The chemical problem at this site on bacterial NAD(P)H-dependent oxidoreductase subunit E was how to cover a surface that mixed carboxylates, a lysine, tyrosine rings and exposed backbone. Burying such polar groups costs them their water, so a binder has to offer partners in return. The binder here was a nanobody, numbered sequentially along its chain.

Target sequence: MVTFYTMFLEKPIGRYHLQVCSNLSCTLAGANDILNYLIDKLKIKPGETTADGRFTLTTVECLGACEHAPCMMVNYDYYGQLTPAKIDEILDGLE

Starting nanobody: QVQLQESGGGLVQPGGSLRLSCAASGTSSHPGHMGWYRQAPGKERELVASINSYGRTKYAESVEGRFTISRDNVKNTLYLQMNSLKPEDTAMYYCRDIAWDSWGQGTQVTVSS

Predicted structure:
């Protein structure tokens, strides 16, 4: 693996990295609805960072918490049993 | 699974103070996003105060300046210091692990002359 010093690093750089579980079990539990809610709320697609630099949205195949689906991580914090209302509550506390 | 146990409720006169505690036990290693909620008779359960894993706190407008949420990560205990209590603060108070939607059984706070 070759690493370059460039101003265009490949890693998501937002202050808060939102990782939505997208495996089959999570999808059947409604992960796509959660992902679509986040896309619409943040006005970004997976892999993108909000214009204010706060949020980077990605998907991940497994968070290890499928019994609590739909789930996501915010940086290193797990949140399960997601609903639109719970997402609003979580994001409201992030500056 | 996390188990939550509230304590510290009771009967207090208007203007008095109480400190609620919520002990967390179980498999959770990160008591990150926690909150206190209350439900008065005939009302919906409402957020009183929350604290996220970054230490950011949020308070209901009706309690701001009077109540303080805090936690001790070594003891896995969430606190609510309630000062200048009013009769309208009378309610069942619940501890919640917001990450997993786990609730305690509640502790009664009654403010009455």
């Amino acid at each position: 693996m070759v690493t370059f010093y460039t101003m265009f690093l490949e890693k998501p750089i937002g202050r808060y990295h939102l990782q939505v579980c997208s495996n089959l079990s999570c999808t059947l539990a409604g992960a796509n609805d959660i992902l679509n809610y986040l896309i619409d709320k943040l006005k970004i697609k997976p892999g993108e960072t909000t214009a204010d630099g706060r949020f980077t949205l990605t998907t991940v195949e497994c968070l290890g918490a499928c019994e609590h689906a739909p789930c996501m991580m915010v940086n290193y914090d797990y949140y399960g049993q997601l609903t639109p209302a719970k997402i609003d509550e979580i994001l409201d506390g992030l500056e | 699974q996390v188990q939550l146990q509230e304590s510290g409720g009771g009967l207090v006169q208007p203007g008095g103070s109480l400190r609620l505690s919520c002990a967390a036990s179980g498999t959770s290693s990160h008591p990150g996003h926690m909150g206190w909620y209350r439900q008065a008779p005939g009302k919906e359960r409402e957020l009183v105060a929350s604290i996220n894993s970054y230490g950011r706190t949020k308070y209901a407008e009706s309690v701001e300046g009077r109540f303080t949420i805090s936690r001790d990560n070594v003891k896995n205990t969430l606190y609510l210091q309630m000062n200048s209590l009013k009769p309208e603060d009378t309610a069942m108070y619940y501890c919640r692990d917001i990450a997993w939607d786990s609730w305690g059984q509640g502790t009664q706070v009654t403010v009455s002359s």

All structures and outcomes came from computation, with nothing measured at the bench.

In the starting model, the nanobody's CDR3 lay across target Y78, Y79 and G80 and reached K86. CDR2 ran from target D77 to the C-terminal stretch, D92 to E95. Each variant was built on the best design so far, which I call the reference.

## Variant 1: position 32

A quick pass on G32->K suggested that it helped predicted binding. This CDR1 glycine had made no stable contact, whereas the lysine formed a salt bridge with target D77. A long, positive side chain probably suited that carboxylate, and the variant became the reference.

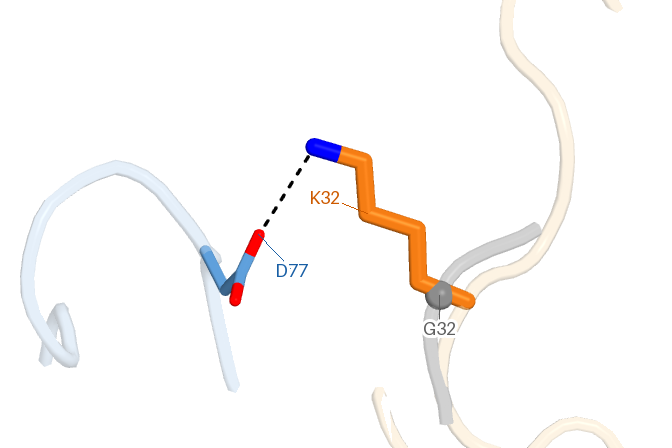
G32->K beside target D77, with the old side chain in gray, the new one in orange and target residues in blue. Throughout, dashed lines are the polar contacts of just the one model drawn; the text goes by what most predictions agree on, which may be fewer bonds.

## Variant 2: position 99

For A99->Q, the computed result was parity with the reference. The CDR3 alanine had rested on target Y79 and hydrogen-bonded through its backbone to G80 and K86. Glutamine kept all that and added a hydrogen bond to the Y78 backbone, perhaps only repaying the cost of desolvating its amide. Alanine stayed.

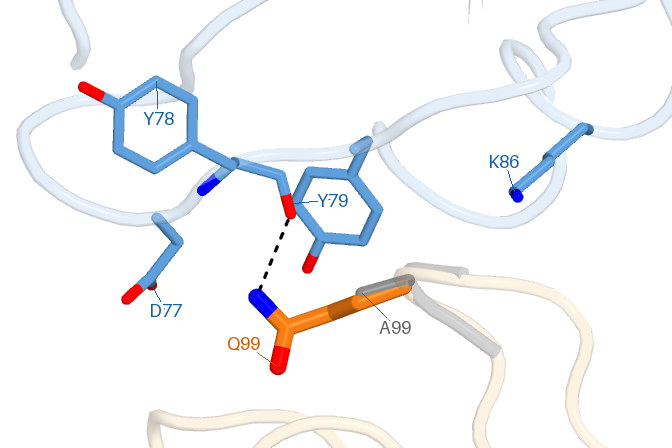
A99->Q with target D77, Y78, Y79 and K86.

## Variant 3: positions 32, 52 and 58

Honestly, the K32->L, N52->D, K58->S mutant looked like a big step backward in the predictions. The lysines had paired with target D77 and D92, and N52 had hydrogen-bonded to the G93 backbone. No reliable pose emerged, so there were no new contacts to read. Removing positive charge and adding negative charge near an acidic surface was a plausible cause, but no single mutation could be blamed. I count all three as discarded.

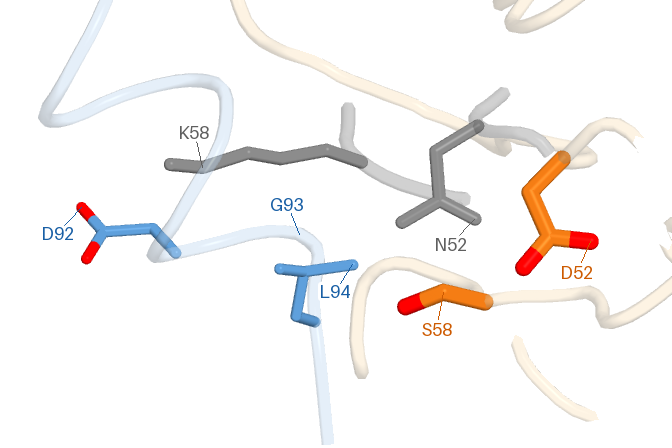
N52->D and K58->S with target D92, G93 and L94.

## Variant 4: positions 53, 54 and 56

With S53->R, Y54->D and R56->Y in CDR2, predicted binding was essentially unchanged. R53 replaced serine's hydrogen bond to target D77 with a salt bridge. D54 only grazed target Y16, giving up tyrosine's contacts with L94 and N75. Y56 lay against target G93, L94 and E95 but lacked arginine's salt bridge to E95. Binder K32 and K58 also lost their salt bridges. Gains and losses may have cancelled, and the reference stood.

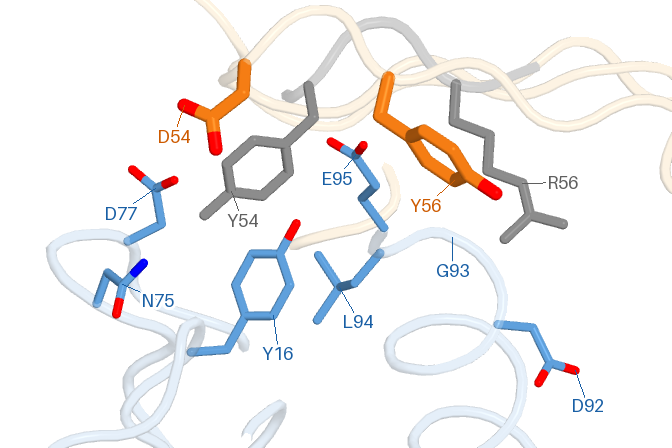
R56->Y and Y54->D with target Y16, N75, D77, L94 and E95.

## Variant 5: position 101

On a quick pass, D101->E seemed to help modelled binding. The CDR3 aspartate already had a salt bridge with target K86. Glutamate kept it while also packing against Q81 and K86, so the extra methylene probably gave the same charge a better reach. E101 was carried forward.

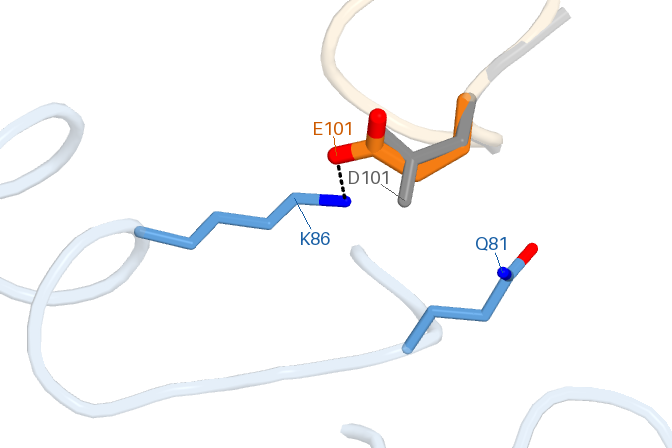
D101->E with target Q81 and K86.

## Variant 6: position 31

The P31->I variant came out level with the reference in predicted binding. Neither residue at this CDR1 position held a contact with the target, so the added hydrophobic surface apparently had nothing to bury against. Proline was retained.

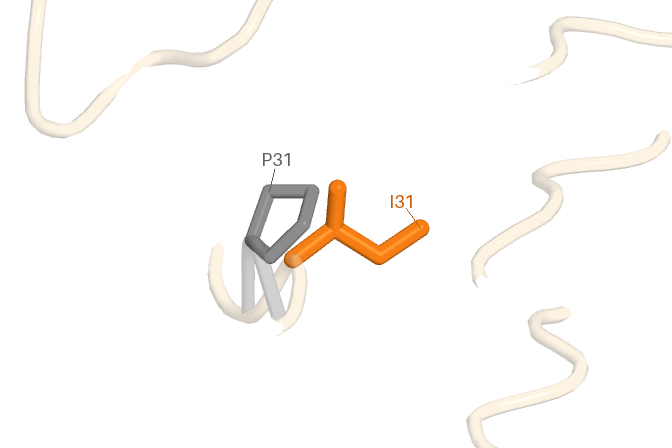
P31->I, with no target residue near enough to draw.

## Variant 7: position 99

The A99->F mutant looked like a major setback in the model and was dropped. Phenylalanine extended alanine's packing on target Y79 to D77 and Y78 and kept the backbone bond to G80, but lost the one to K86. More contact did not mean a better fit: a bulky ring beside the D77 carboxylate may have strained the loop or hindered solvation of that charge.

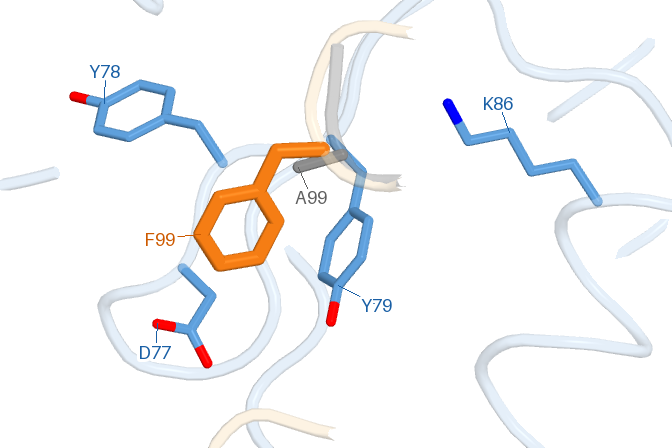
A99->F with target D77, Y78, Y79 and K86.

## Variant 8: positions 54, 58 and 100

With Y54->V, K58->R and W100->Q, computed binding deteriorated sharply. Y54 had covered target Y16 and L94, K58 had paired with D92, and W100 had lain on H68, Y78 and G80. Their replacements only brushed the surface, and binder Y37 and R96 both let go of target E89. Losing aromatic packing in both loops probably loosened the whole interface, though the mutations shared the blame. None was kept.

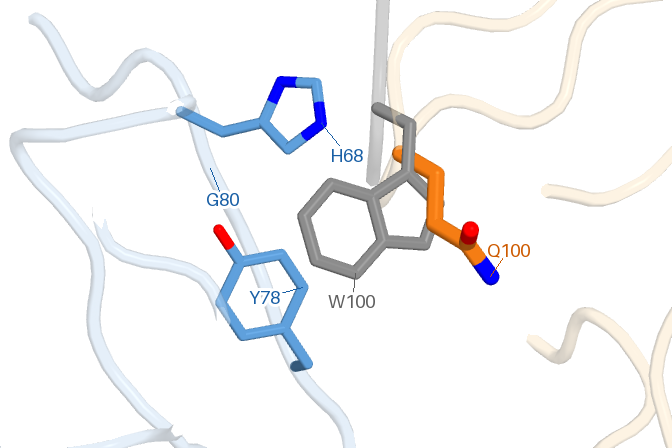
W100->Q with target H68, Y78 and G80.

## Variant 9: position 56

At a glance, R56->K seemed neutral for predicted binding. Lysine preserved arginine's packing and salt bridge with target E95 and also touched G93. Either cation apparently served this carboxylate, and the reference did not change.

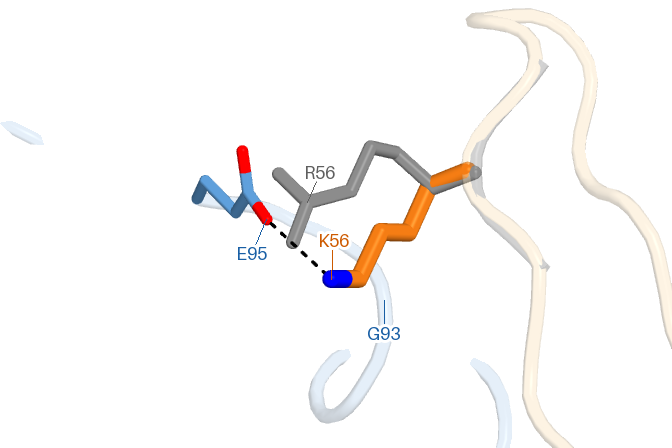
R56->K with target G93 and E95.

## Variant 10: position 28

When S28->D was examined, the prediction was a tie with the reference. Neither serine nor aspartate at this CDR1 position engaged the target, so the new charge was presumably too remote to matter. Serine remained.

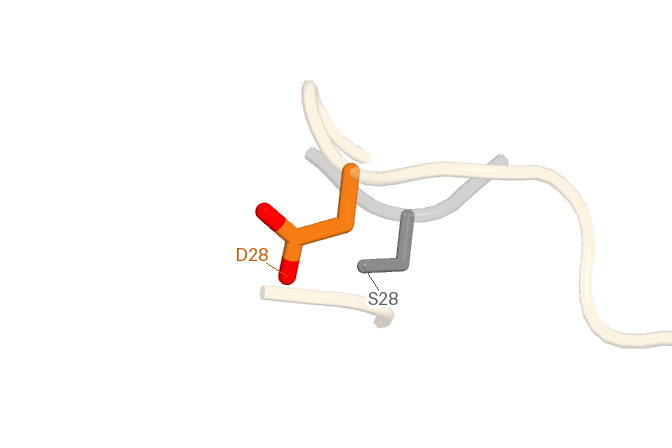
S28->D, with no target residue close enough to be shown.

## Variant 11: position 58

Frankly, the K58->R mutant looked like a wash in the model. Lysine's salt bridge with target D92 gave way to glancing contact with E89 and D92, which suggested that this bridge contributed little. The reference kept its lysine.

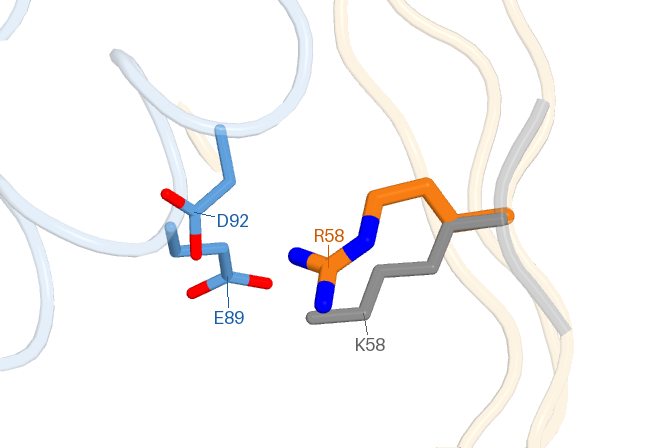
K58->R with target E89 and D92.

## Variant 12: position 101

For E101->Q, predicted binding fell far below the reference. Glutamine, nearly the same shape as glutamate, still packed against target Q81 and K86 but could not form the salt bridge. This was the cleanest sign that the negative charge itself mattered, and E101 stayed.

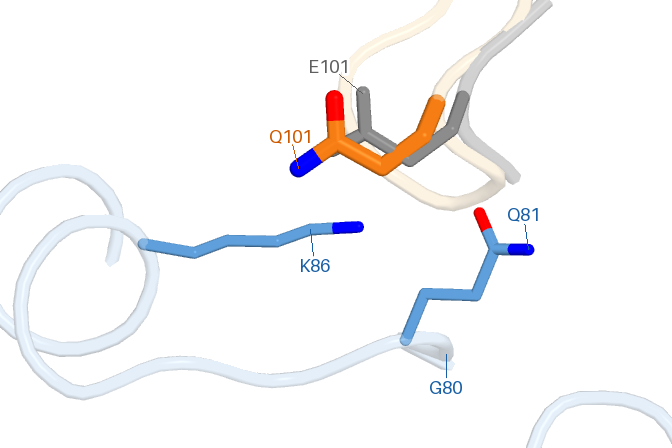
E101->Q with target G80, Q81 and K86.

## Variant 13: position 99

A quick look at A99->P showed no real change in computed binding. Proline reproduced alanine's packing on target Y79 and its backbone bonds to G80 and K86, so the loop seemed to accommodate a compact ring. Binder I98 gained contact with Y79, while K58 lost target D92 and W100 lost G80. Proline was not adopted.

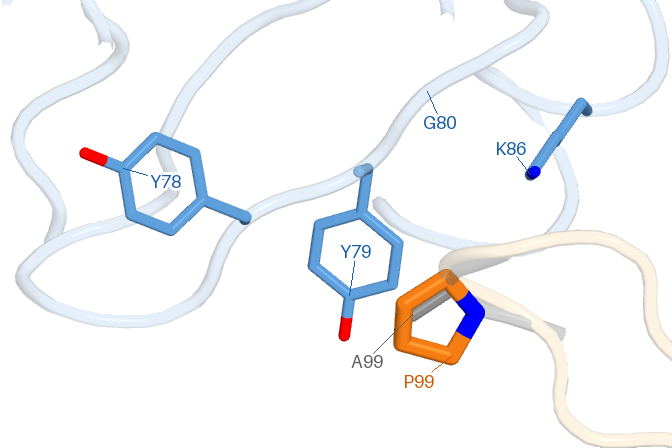
A99->P with target Y78, Y79, G80 and K86.

## Variant 14: position 53

The modelled result for S53->T was parity with the reference. Threonine's hydroxyl kept serine's hydrogen bond to target D77. The extra packing on that residue apparently added little, as one might expect of a methyl beside a carboxylate. Serine stayed.

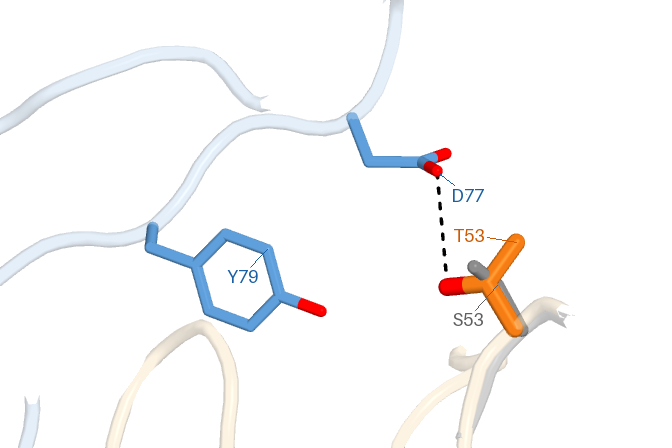
S53->T with target D77 and Y79.

## Variant 15: position 54

The Y54->G mutant looked like a step backward in predicted binding and was set aside. Tyrosine had packed on target Y16 and L94 and hydrogen-bonded to N75, and glycine did none of this. Binder R56 found the target G93 backbone, while K58 lost D92. The missing tyrosine contacts were the likely cost, one that the accompanying mutations may have offset in variant 4.

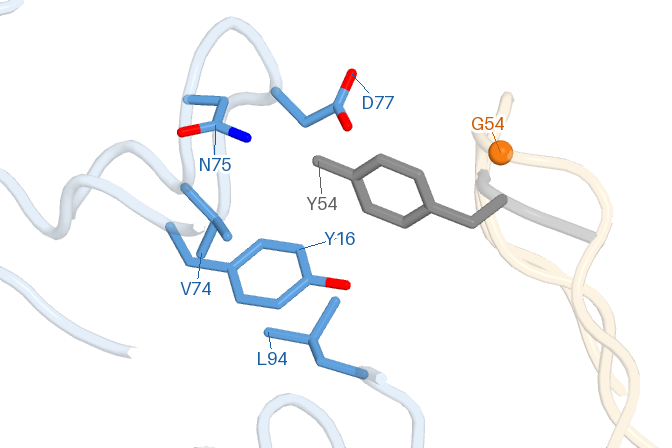
Y54->G with target Y16, V74, N75, D77 and L94.

## Variant 16: positions 56, 99 and 100

With R56->K, A99->Q and W100->Y, predicted binding improved, and all three entered the reference. K56 kept the salt bridge to target E95 and touched G93. Q99 gained a hydrogen bond to the target Y78 backbone but lost alanine's bond to K86. Y100 covered target H68 and Y78 as tryptophan had, without reaching G80.

The contacts did not clearly explain the gain. The first two mutations had been neutral individually, but W100->Y was never tried alone, so the credit belonged to the combination.

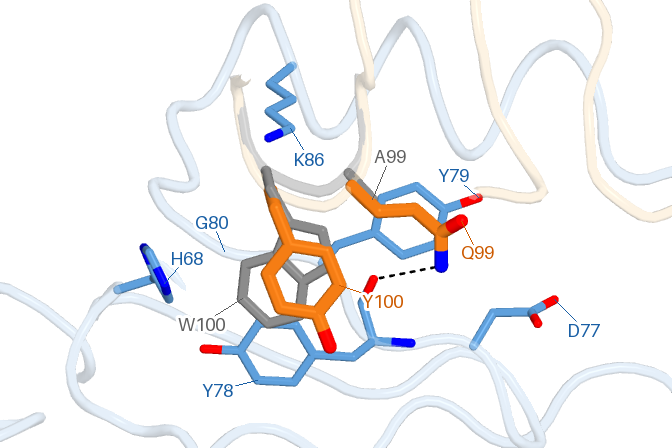
A99->Q and W100->Y with target H68, Y78, Y79, G80 and K86.

## Variant 17: position 54

On a quick pass, Y54->R seemed to hurt computed binding. Arginine still lay against target Y16 and L94 but lost the hydrogen bond to N75. A flexible, charged chain was probably a poor substitute for a phenol on this partly hydrophobic patch, and tyrosine was retained.

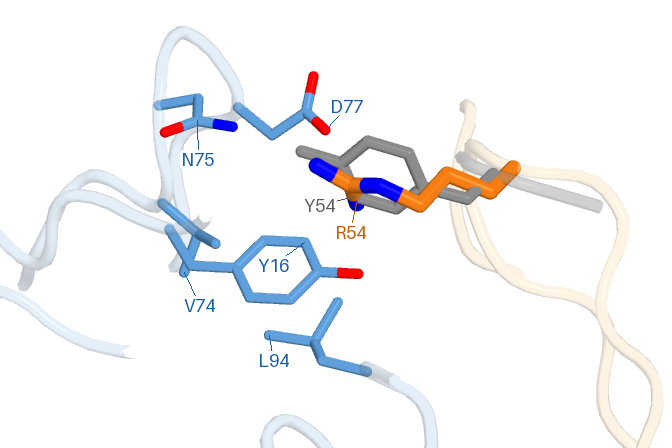
Y54->R with target Y16, V74, N75, D77 and L94.

## Variant 18: positions 52, 96 and 100

For N52->G, R96->Q and Y100->L, the prediction was a large loss relative to the reference. G52 lacked asparagine's hydrogen bond to the target G93 backbone. Q96 removed a like charge near target K86 but also the salt bridge to E89. L100 kept tyrosine's contact with target Y78 but not H68. Binder K56 lost E95 too, and new contacts from H33 and S53 evidently did not compensate. The individual costs could not be separated, and the variant was rejected.

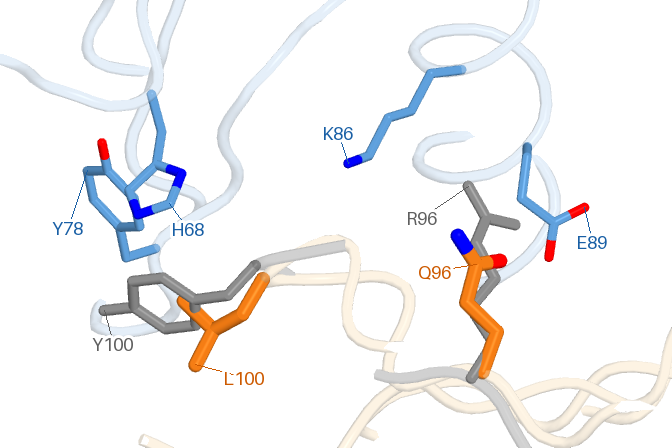
Y100->L and R96->Q with target H68, Y78, K86 and E89.

## The design and the site

The best design was variant 16, carrying G32->K, R56->K, A99->Q, W100->Y and D101->E. Its predicted binding was far better than the start's, with a confidently modelled interface.

Final sequence: QVQLQESGGGLVQPGGSLRLSCAASGTSSHPKHMGWYRQAPGKERELVASINSYGKTKYAESVEGRFTISRDNVKNTLYLQMNSLKPEDTAMYYCRDIQYESWGQGTQVTVSS

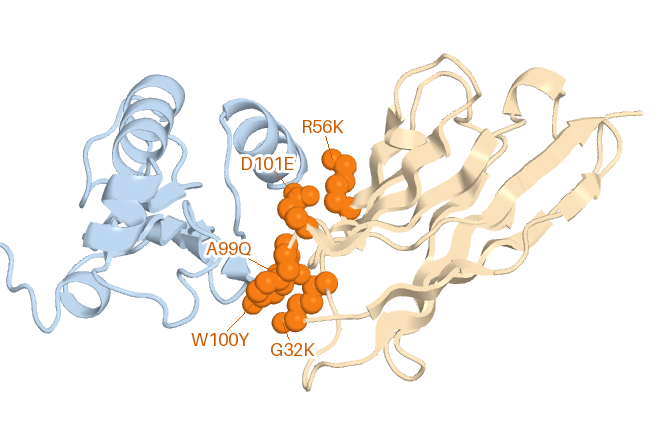
The whole final complex, with the target in pale blue, the binder in pale orange and side chains that differ from the start as orange spheres.

The predictions most clearly favored a carboxylate at binder 101 facing target K86, preferably glutamate, a lysine at 32 reaching target D77, and a tyrosine at 54 spanning target Y16, L94 and N75. Less directly, they favored an aromatic at 100 over target H68 and Y78, and keeping N52 against target G93 and R96 against E89, since those were changed only in combinations.

Binder 99 accepted alanine, proline or glutamine beside target Y79, 53 took either small hydroxyl, and 56 and 58 took either cation. Positions 28 and 31 offered nothing in the mutations tried. The things to avoid, by these predictions, were neutralizing 101, putting a bulky aromatic at 99, stripping the rings from 54 and 100, and probably making the binder more negative where it faced the target's carboxylates.